Editing a minibinder against a DUF3846 domain-containing protein

The target is a DUF3846 domain-containing protein from Luteococcus sp.

Target sequence: MSTTTQTQTMTVLVLDVDGTLTEQAVEVVGGDTQSLAIPRAAMGPDTMSAQYVGELLDMVVWCDEDGKVKELPSNPVATLAIATAIGLPGDFLVGRIVFVAHDDQERQVSVTQQQHALLAAHVEGAQAIHRMLGCPSVIIC

Starting binder sequence: MIEIHIRVDDGAETPLERFERMKERHPDARVFMLIFERDGRTFELYFAVEGDRVVIDAYVPRGASDDDRAFVEELARAFGDLHLLGARLRRR

Predicted starting complex, target first:
Amino acid sequence: MSTTTQTQTMTVLVLDVDGTLTEQAVEVVGGDTQSLAIPRAAMGPDTMSAQYVGELLDMVVWCDEDGKVKELPSNPVATLAIATAIGLPGDFLVGRIVFVAHDDQERQVSVTQQQHALLAAHVEGAQAIHRMLGCPSVIIC
Amino acid sequence: MIEIHIRVDDGAETPLERFERMKERHPDARVFMLIFERDGRTFELYFAVEGDRVVIDAYVPRGASDDDRAFVEELARAFGDLHLLGARLRRR
Repeated sequence: MSTTTQTQTMTVLVLDVDGTLTEQAVEVVGGDTQSLAIPRAAMGPDTMSAQYVGELLDMVVWCDEDGKVKELPSNPVATLAIATAIGLPGDFLVGRIVFVAHDDQERQVSVTQQQHALLAAHVEGAQAIHRMLGCPSVIIC
Repeated sequence: MIEIHIRVDDGAETPLERFERMKERHPDARVFMLIFERDGRTFELYFAVEGDRVVIDAYVPRGASDDDRAFVEELARAFGDLHLLGARLRRR
């Protein structure tokens, strides 16, 4: 009984389809801080591939590459938040949207409290607009 | 600075034509459109975002009430504010 298993974890941000933004701890398998398994783990067990959406606040934004084919639910709050911050290429987002912080060597690292707070403030603005619209569809180019 | 222009949708232009005209009038801006339905009627907003400036053309359906126009102005301002806040997230 000589081994102690140490699990390296990383905190990411998840903007779920109901518009809630939460922190999620993700296991870093084998110490690989550059693995796409990190964003995939936060999206759920059925995610085969993560798709790059863009970057903000030193975070990379990820979605499920197959989300539309799988008919994942629309994420109107994420669509509004991302479109107004960095733009979207004439499209909308579906499923869980994951934000993974990066350091100056482009390694994935835990999100900071400041990154969380700044993103949360922006997401609150997107939530307010979504409530005003009262509809699930948004067309943004 | 947020500048909002409310217009009546007379059906003379398609959404694509309105989007392209915003791009022509604001060649250095990022241009966005938002189309939604409210009470079975279609509303369209077109945004040109450049630096600290947002110009918004909002098209309301013919016969839109004062409440519809107030709602559209409130929505346009909220979107404009969110775009300006979002620009700060990109500057990092």

Every structure and effect described here comes from structure prediction, and no binding has been measured.

1. Problem: What happens when the binder's second helix takes two larger aromatic side chains, F71W and L82Y? Solution: The predicted effect is strongly negative. Position 71 trades target M132 for L133. Y82 keeps leucine's target neighbours, T84, H122, G125, A126 and I129, and adds hydrogen bonds to H122 and the A126 backbone. The larger rings may fit poorly, but neither edit can be blamed alone.

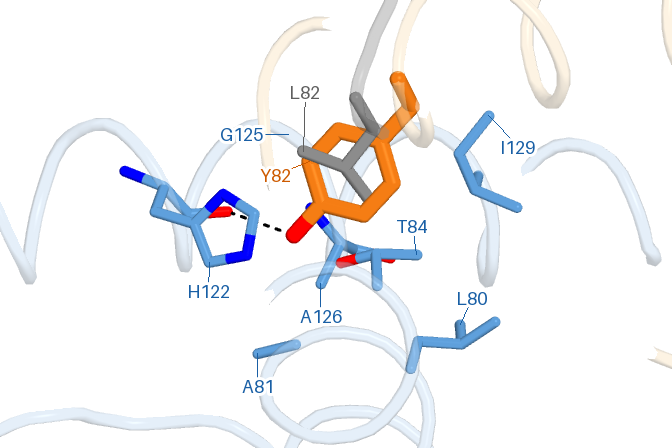
L82Y, with the old side chain gray, the new one orange, and target residues including T84, H122 and I129 blue. These views use one predicted model apiece and draw its polar contacts as dashes; a bond that most other predictions lack is treated as absent in the text.

2. Problem: How does the starting design respond to R90V and R92A, near its C-terminus? Solution: The predicted effect is neutral, and the edits are not kept. R90 rests against target A85 and I86, which valine only grazes. Position 92 brushes target D58 either way. Both arginines seem dispensable here.

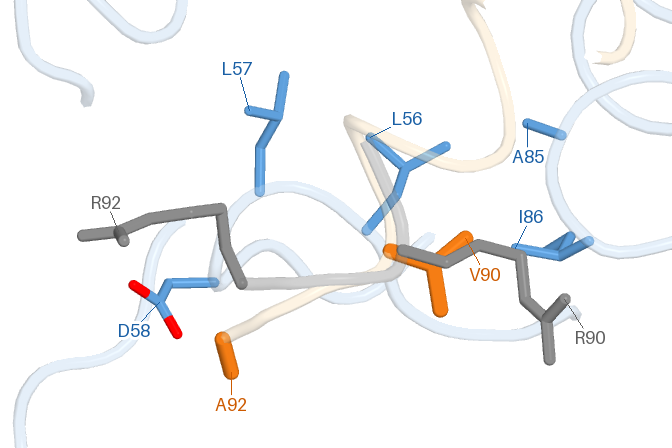
R90V and R92A near target D58, A85 and I86.

3. Problem: What about R91A, in the binder's terminal loop? Solution: The calculation is indifferent, so R91 stays. Neither arginine nor alanine holds a lasting contact with the target, which probably explains the result.

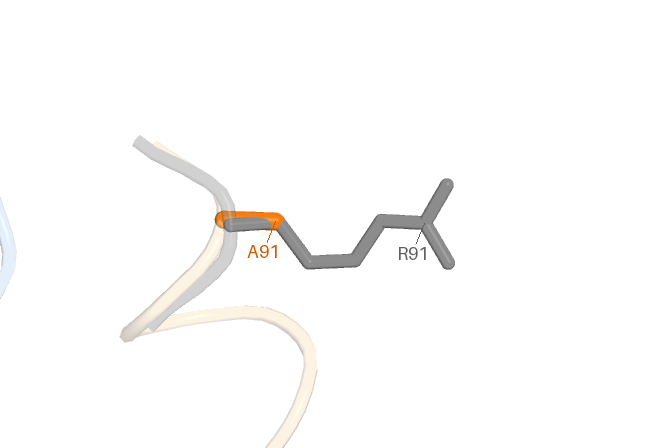
R91A, with no target residue near enough to draw.

4. Problem: Does I35V, which trims a carbon from the binder's second strand, make a difference? Solution: The prediction is essentially unchanged, and I35 remains. Isoleucine skims target I139, whereas valine skims P136, S137 and V138. Binder F32 gains contact with target C141, to no evident advantage.

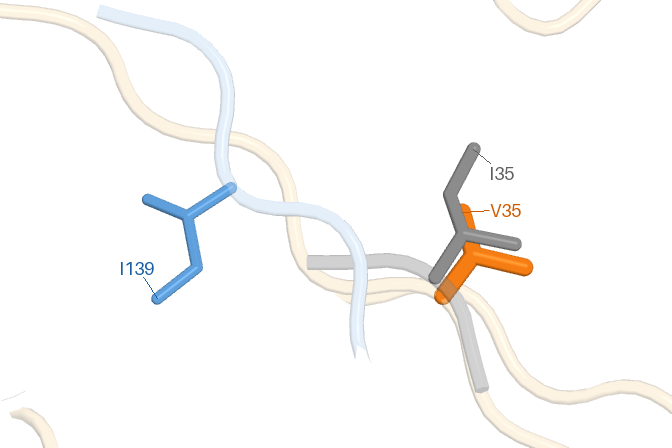
I35V beside target I139.

5. Problem: How do L75I and A78F fare together in the binder's second helix? Solution: This mutant is heavily disfavored by the calculation. Position 75 still meets target M132 and L133, while position 78 extends from target I129 to A128 and M132 as well. The ring may crowd the target helix, or beta-branched isoleucine may suit the binder helix less well than leucine.

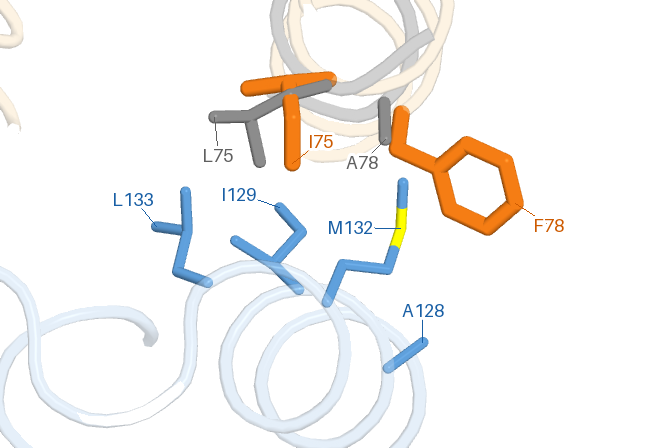
L75I and A78F with target A128, I129, M132 and L133.

6. Problem: What does V31I do in the binder's second strand? Solution: Its predicted effect is neutral, and it is set aside. A faint contact with target C141 spreads to I140. Binder F32 also meets target C141, and binder R91 forms salt bridges with target E55 and E106, but these additions apparently count for little.

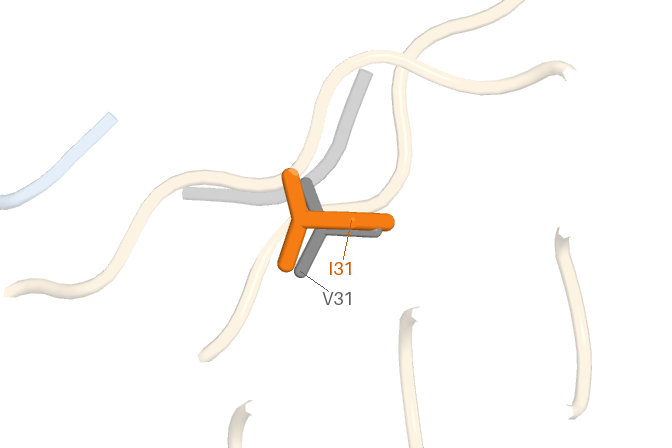
V31I, with no target residue close enough to appear.

7. Problem: What follows from L89A, late in the binder's second helix? Solution: The predicted effect is negative. Alanine preserves the backbone hydrogen bond to target L57 and lies against L56 and L57, but loses leucine's contact with target H122. The longer side chain probably helps by spanning these parts of the target.

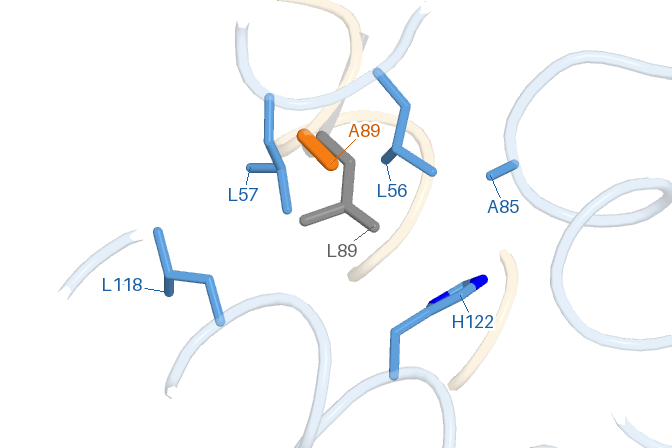
L89A among target L56, L57 and H122.

8. Problem: How does the binder's second helix respond to two acidic edits, F71D and L82E? Solution: The calculation strongly disfavors the pair. D71 loses the contact with target M132. E82 hydrogen-bonds to target H122 but leaves A126, and places a charge beside G125 and I129. Lost hydrophobic contact and the cost of burying a carboxylate are both plausible causes.

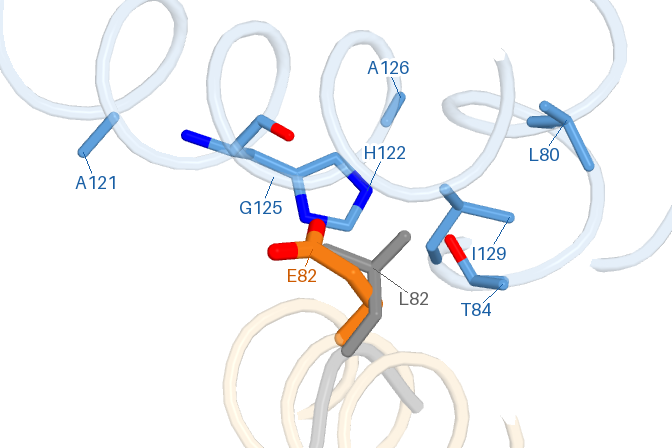
L82E with target T84, H122, G125 and I129.

9. Problem: What does the single edit L82H do? Solution: It is disfavored by the calculation. Histidine keeps leucine's contacts and adds hydrogen bonds to target T84 and H122, while binder A78 loses target I129. Tyrosine, glutamate and histidine all form hydrogen bonds here in disfavored mutants, suggesting that this pocket prefers a nonpolar occupant, though only histidine is tested alone.

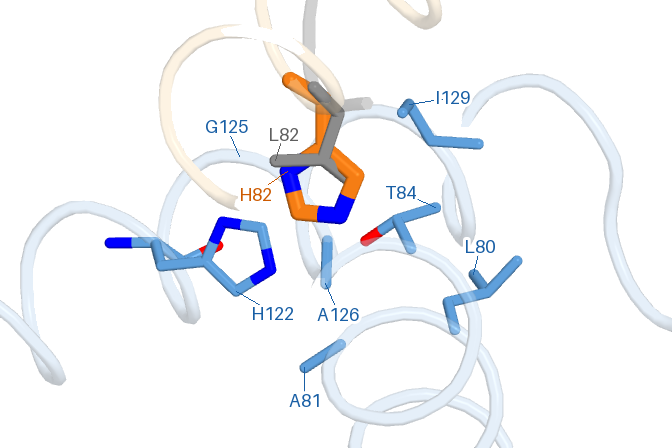
L82H surrounded by target T84, H122, A126 and I129.

10. Problem: What comes of pairing L85Q with R90E in the binder's second helix? Solution: The predicted effect is neutral, and neither edit is carried forward. Q85 stays against target H122 and adds a hydrogen bond to it. E90 keeps target I86 but loses A85. A positive charge at position 90 appears unnecessary.

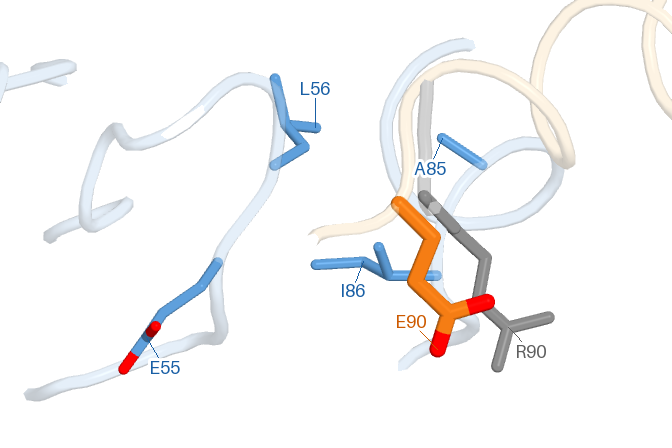
R90E near target E55, L56, A85 and I86.

11. Problem: How does L85T fare on its own? Solution: The calculation shows no clear preference, so the starting design remains the best design so far. Threonine replaces packing against target H122 with a hydrogen bond, and the backbone of binder G86 also bonds to H122. Binder L89 gains target L56. These gains may simply offset the lost packing.

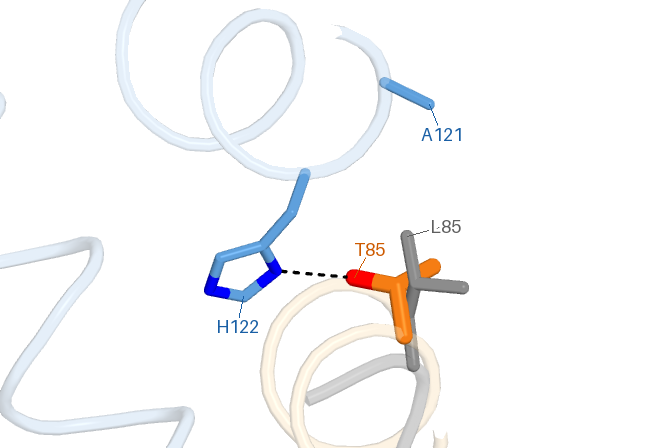
L85T beside target A121 and H122.

12. Problem: What happens with the neighbouring helix edits E74V and L75F? Solution: Together they have a negative predicted effect. V74 largely withdraws from target M132. F75 adds target I129 to M132 and L133, while binder A78 loses I129. The ring may displace its neighbour, although the shorter side chain at 74 could also contribute.

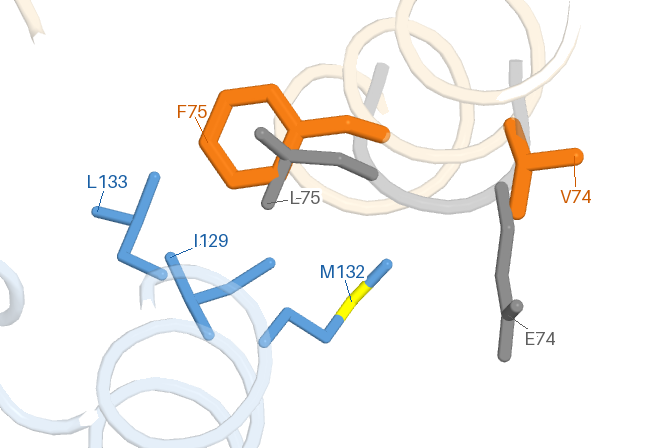
L75F and E74V facing target I129, M132 and L133.

13. Problem: What does H83T do in the binder's second helix? Solution: The predicted effect is positive, and this mutant becomes the best design so far. Histidine leans on target T84, which threonine hardly reaches. Meanwhile R30, on the binder's second strand, gains hydrogen bonds to the backbone of target A83 and T84 and settles against I86. The smaller side chain plausibly makes room for this arginine.

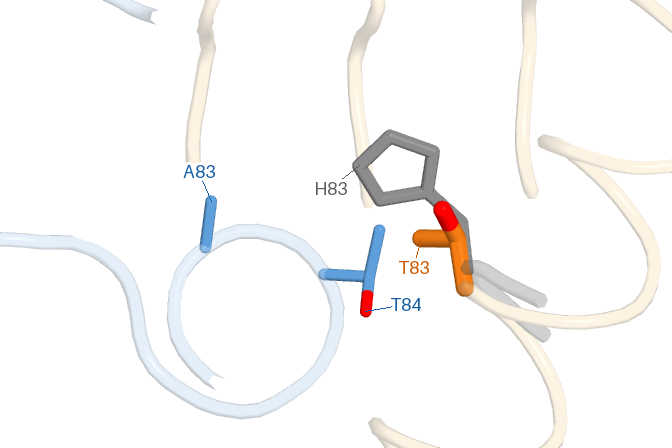
H83T next to target A83 and T84.

14. Problem: With T83 in place, how do the helix edits A78I and A87F fare? Solution: The calculation disfavors them. I78 reaches target M132 in addition to I129, but F87 loses alanine's light contact with target T84 and A85. Binder R30 leaves target I86 and G87, and binder F32 and M33 rearrange around target I140 and C141. Added bulk at either position may disturb how the binder sits.

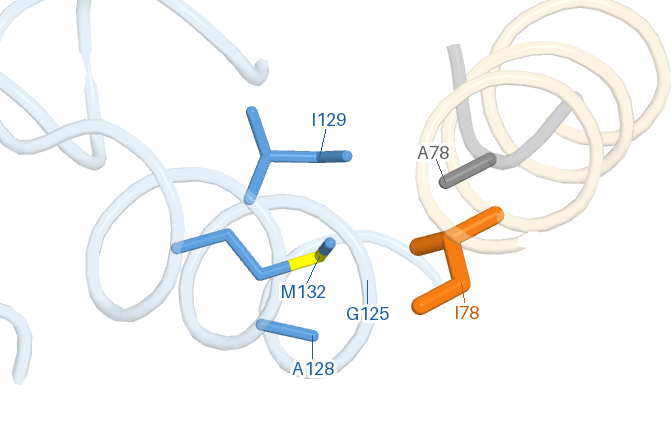
A78I with target G125, A128, I129 and M132.

15. Problem: What does I35V do now that the binder carries T83? Solution: This time the predicted effect is negative. I35 has no stable target contact and valine just grazes I139, but binder L34 loses target L133, and binder R90 loses its hydrogen bond to the target I86 backbone. The cost seems indirect and dependent on the surrounding design.

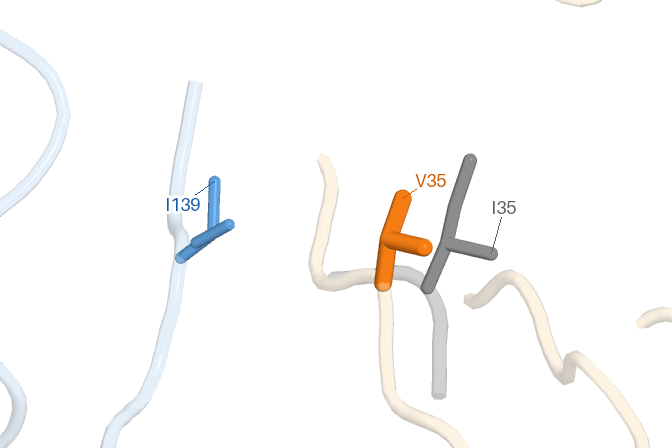
I35V near target I139.

16. Problem: What if G86D adds a side chain to the binder's second helix? Solution: The predicted effect is large and negative. Glycine lies lightly against target T84, A85 and H122, and aspartate hydrogen-bonds to each. However, binder R30 loses target I86 and G87, and binder L34 loses target L133. The space is probably too tight or too sheltered for a carboxylate.

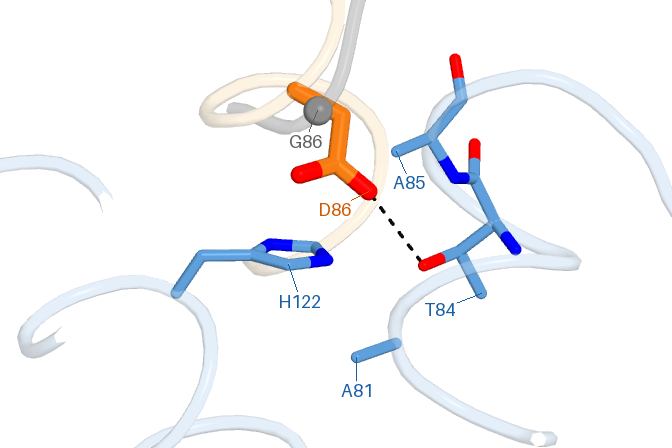
G86D among target A81, T84, A85 and H122.

17. Problem: How do L85F and R90A fare together in the same helix? Solution: The pair is favored by the calculation and joins H83T in the best design so far. F85 covers target A121 as well as H122. A90 gives up arginine's packing and hydrogen bond at target I86, leaving only glancing contacts. The broader aromatic surface may supply the gain, but this mutant cannot separate the edits.

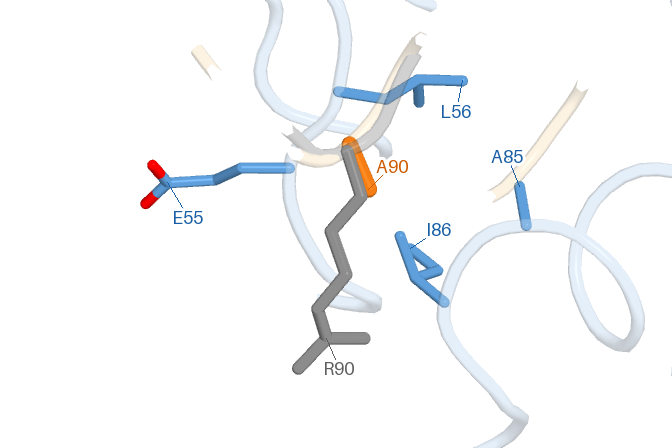
R90A with target E55, L56, A85 and I86.

18. Problem: What results from L34R in the binder's second strand, with E74D in its second helix? Solution: The predicted effect is negative. Position 34 moves from target L133 to C141, and D74 scarcely reaches target M132. Binder R30 also loses its hold on target A83, T84 and I86. Either edit could matter, since each takes contact away from the hydrophobic M132 and L133 patch.

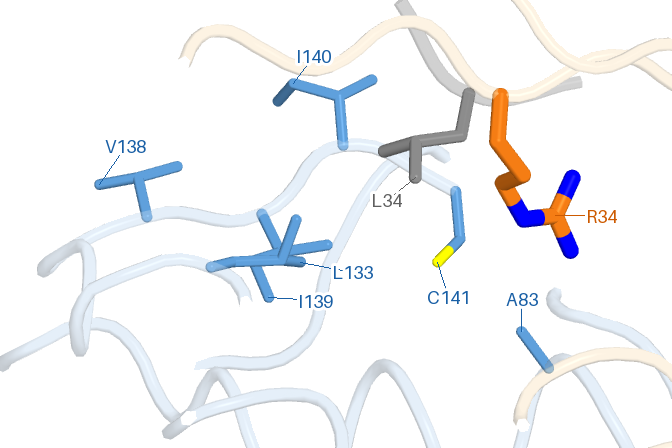
L34R near target L133, I139, I140 and C141.

19. Problem: What does F85V do to the best design so far? Solution: The edit is disfavored by the calculation. Valine loses target A121 and only brushes H122, and binder M33 loses its backbone hydrogen bond to target C141. This suggests that the ring is useful in this design, even though glutamine and threonine are tolerated in the starting one.

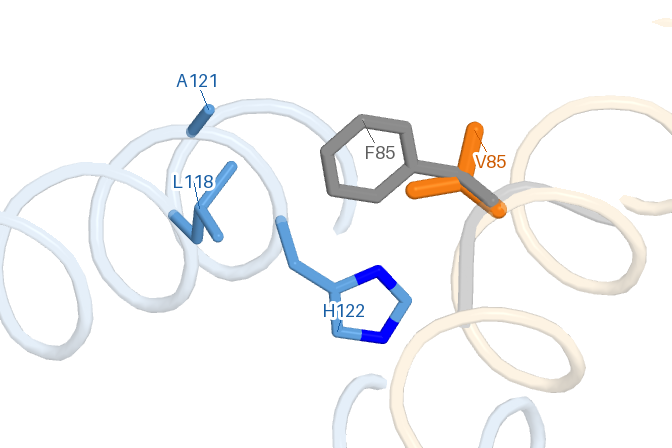
F85V beside target L118, A121 and H122.

The best design overall carries H83T, L85F and R90A. The calculation strongly favors it over the start, and its interface is predicted with confidence.

Final binder sequence: MIEIHIRVDDGAETPLERFERMKERHPDARVFMLIFERDGRTFELYFAVEGDRVVIDAYVPRGASDDDRAFVEELARAFGDLTLFGARLARR

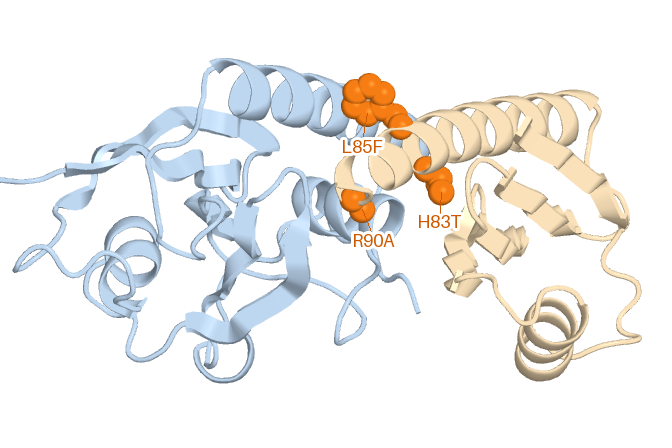
The whole final complex, with the target pale blue, the binder pale orange, and side chains that differ from the start as orange spheres.

Against this target, the predictions favor a mostly hydrophobic helix face. Binder F71, E74 and L75 cover target M132, A78 and F79 meet target I129, and L82 fills the pocket between target T84, H122 and I129. Phenylalanine is preferred to valine at binder position 85, over target A121 and H122, and leucine to alanine at 89, between target L57 and H122.

The binder's second strand completes the modelled interface. Its L34 and F36 cover target L133, its M33 pairs with the backbone of target C141, and its R30 bonds to the backbone of target A83 and T84 once binder position 83 is threonine. Binder positions 90 to 92 appear tolerant of change.

The predictions argue against polar or charged side chains at binder position 82, aspartate in place of G86, and shortening I35 once T83 is present. Paired edits suggest, less certainly, avoiding bulk at 78, charge at 34 or 71, and shorter side chains at 74. Extra hydrogen bonds alone are a poor guide to predicted binding here, so the favored course is to preserve the close nonpolar fit.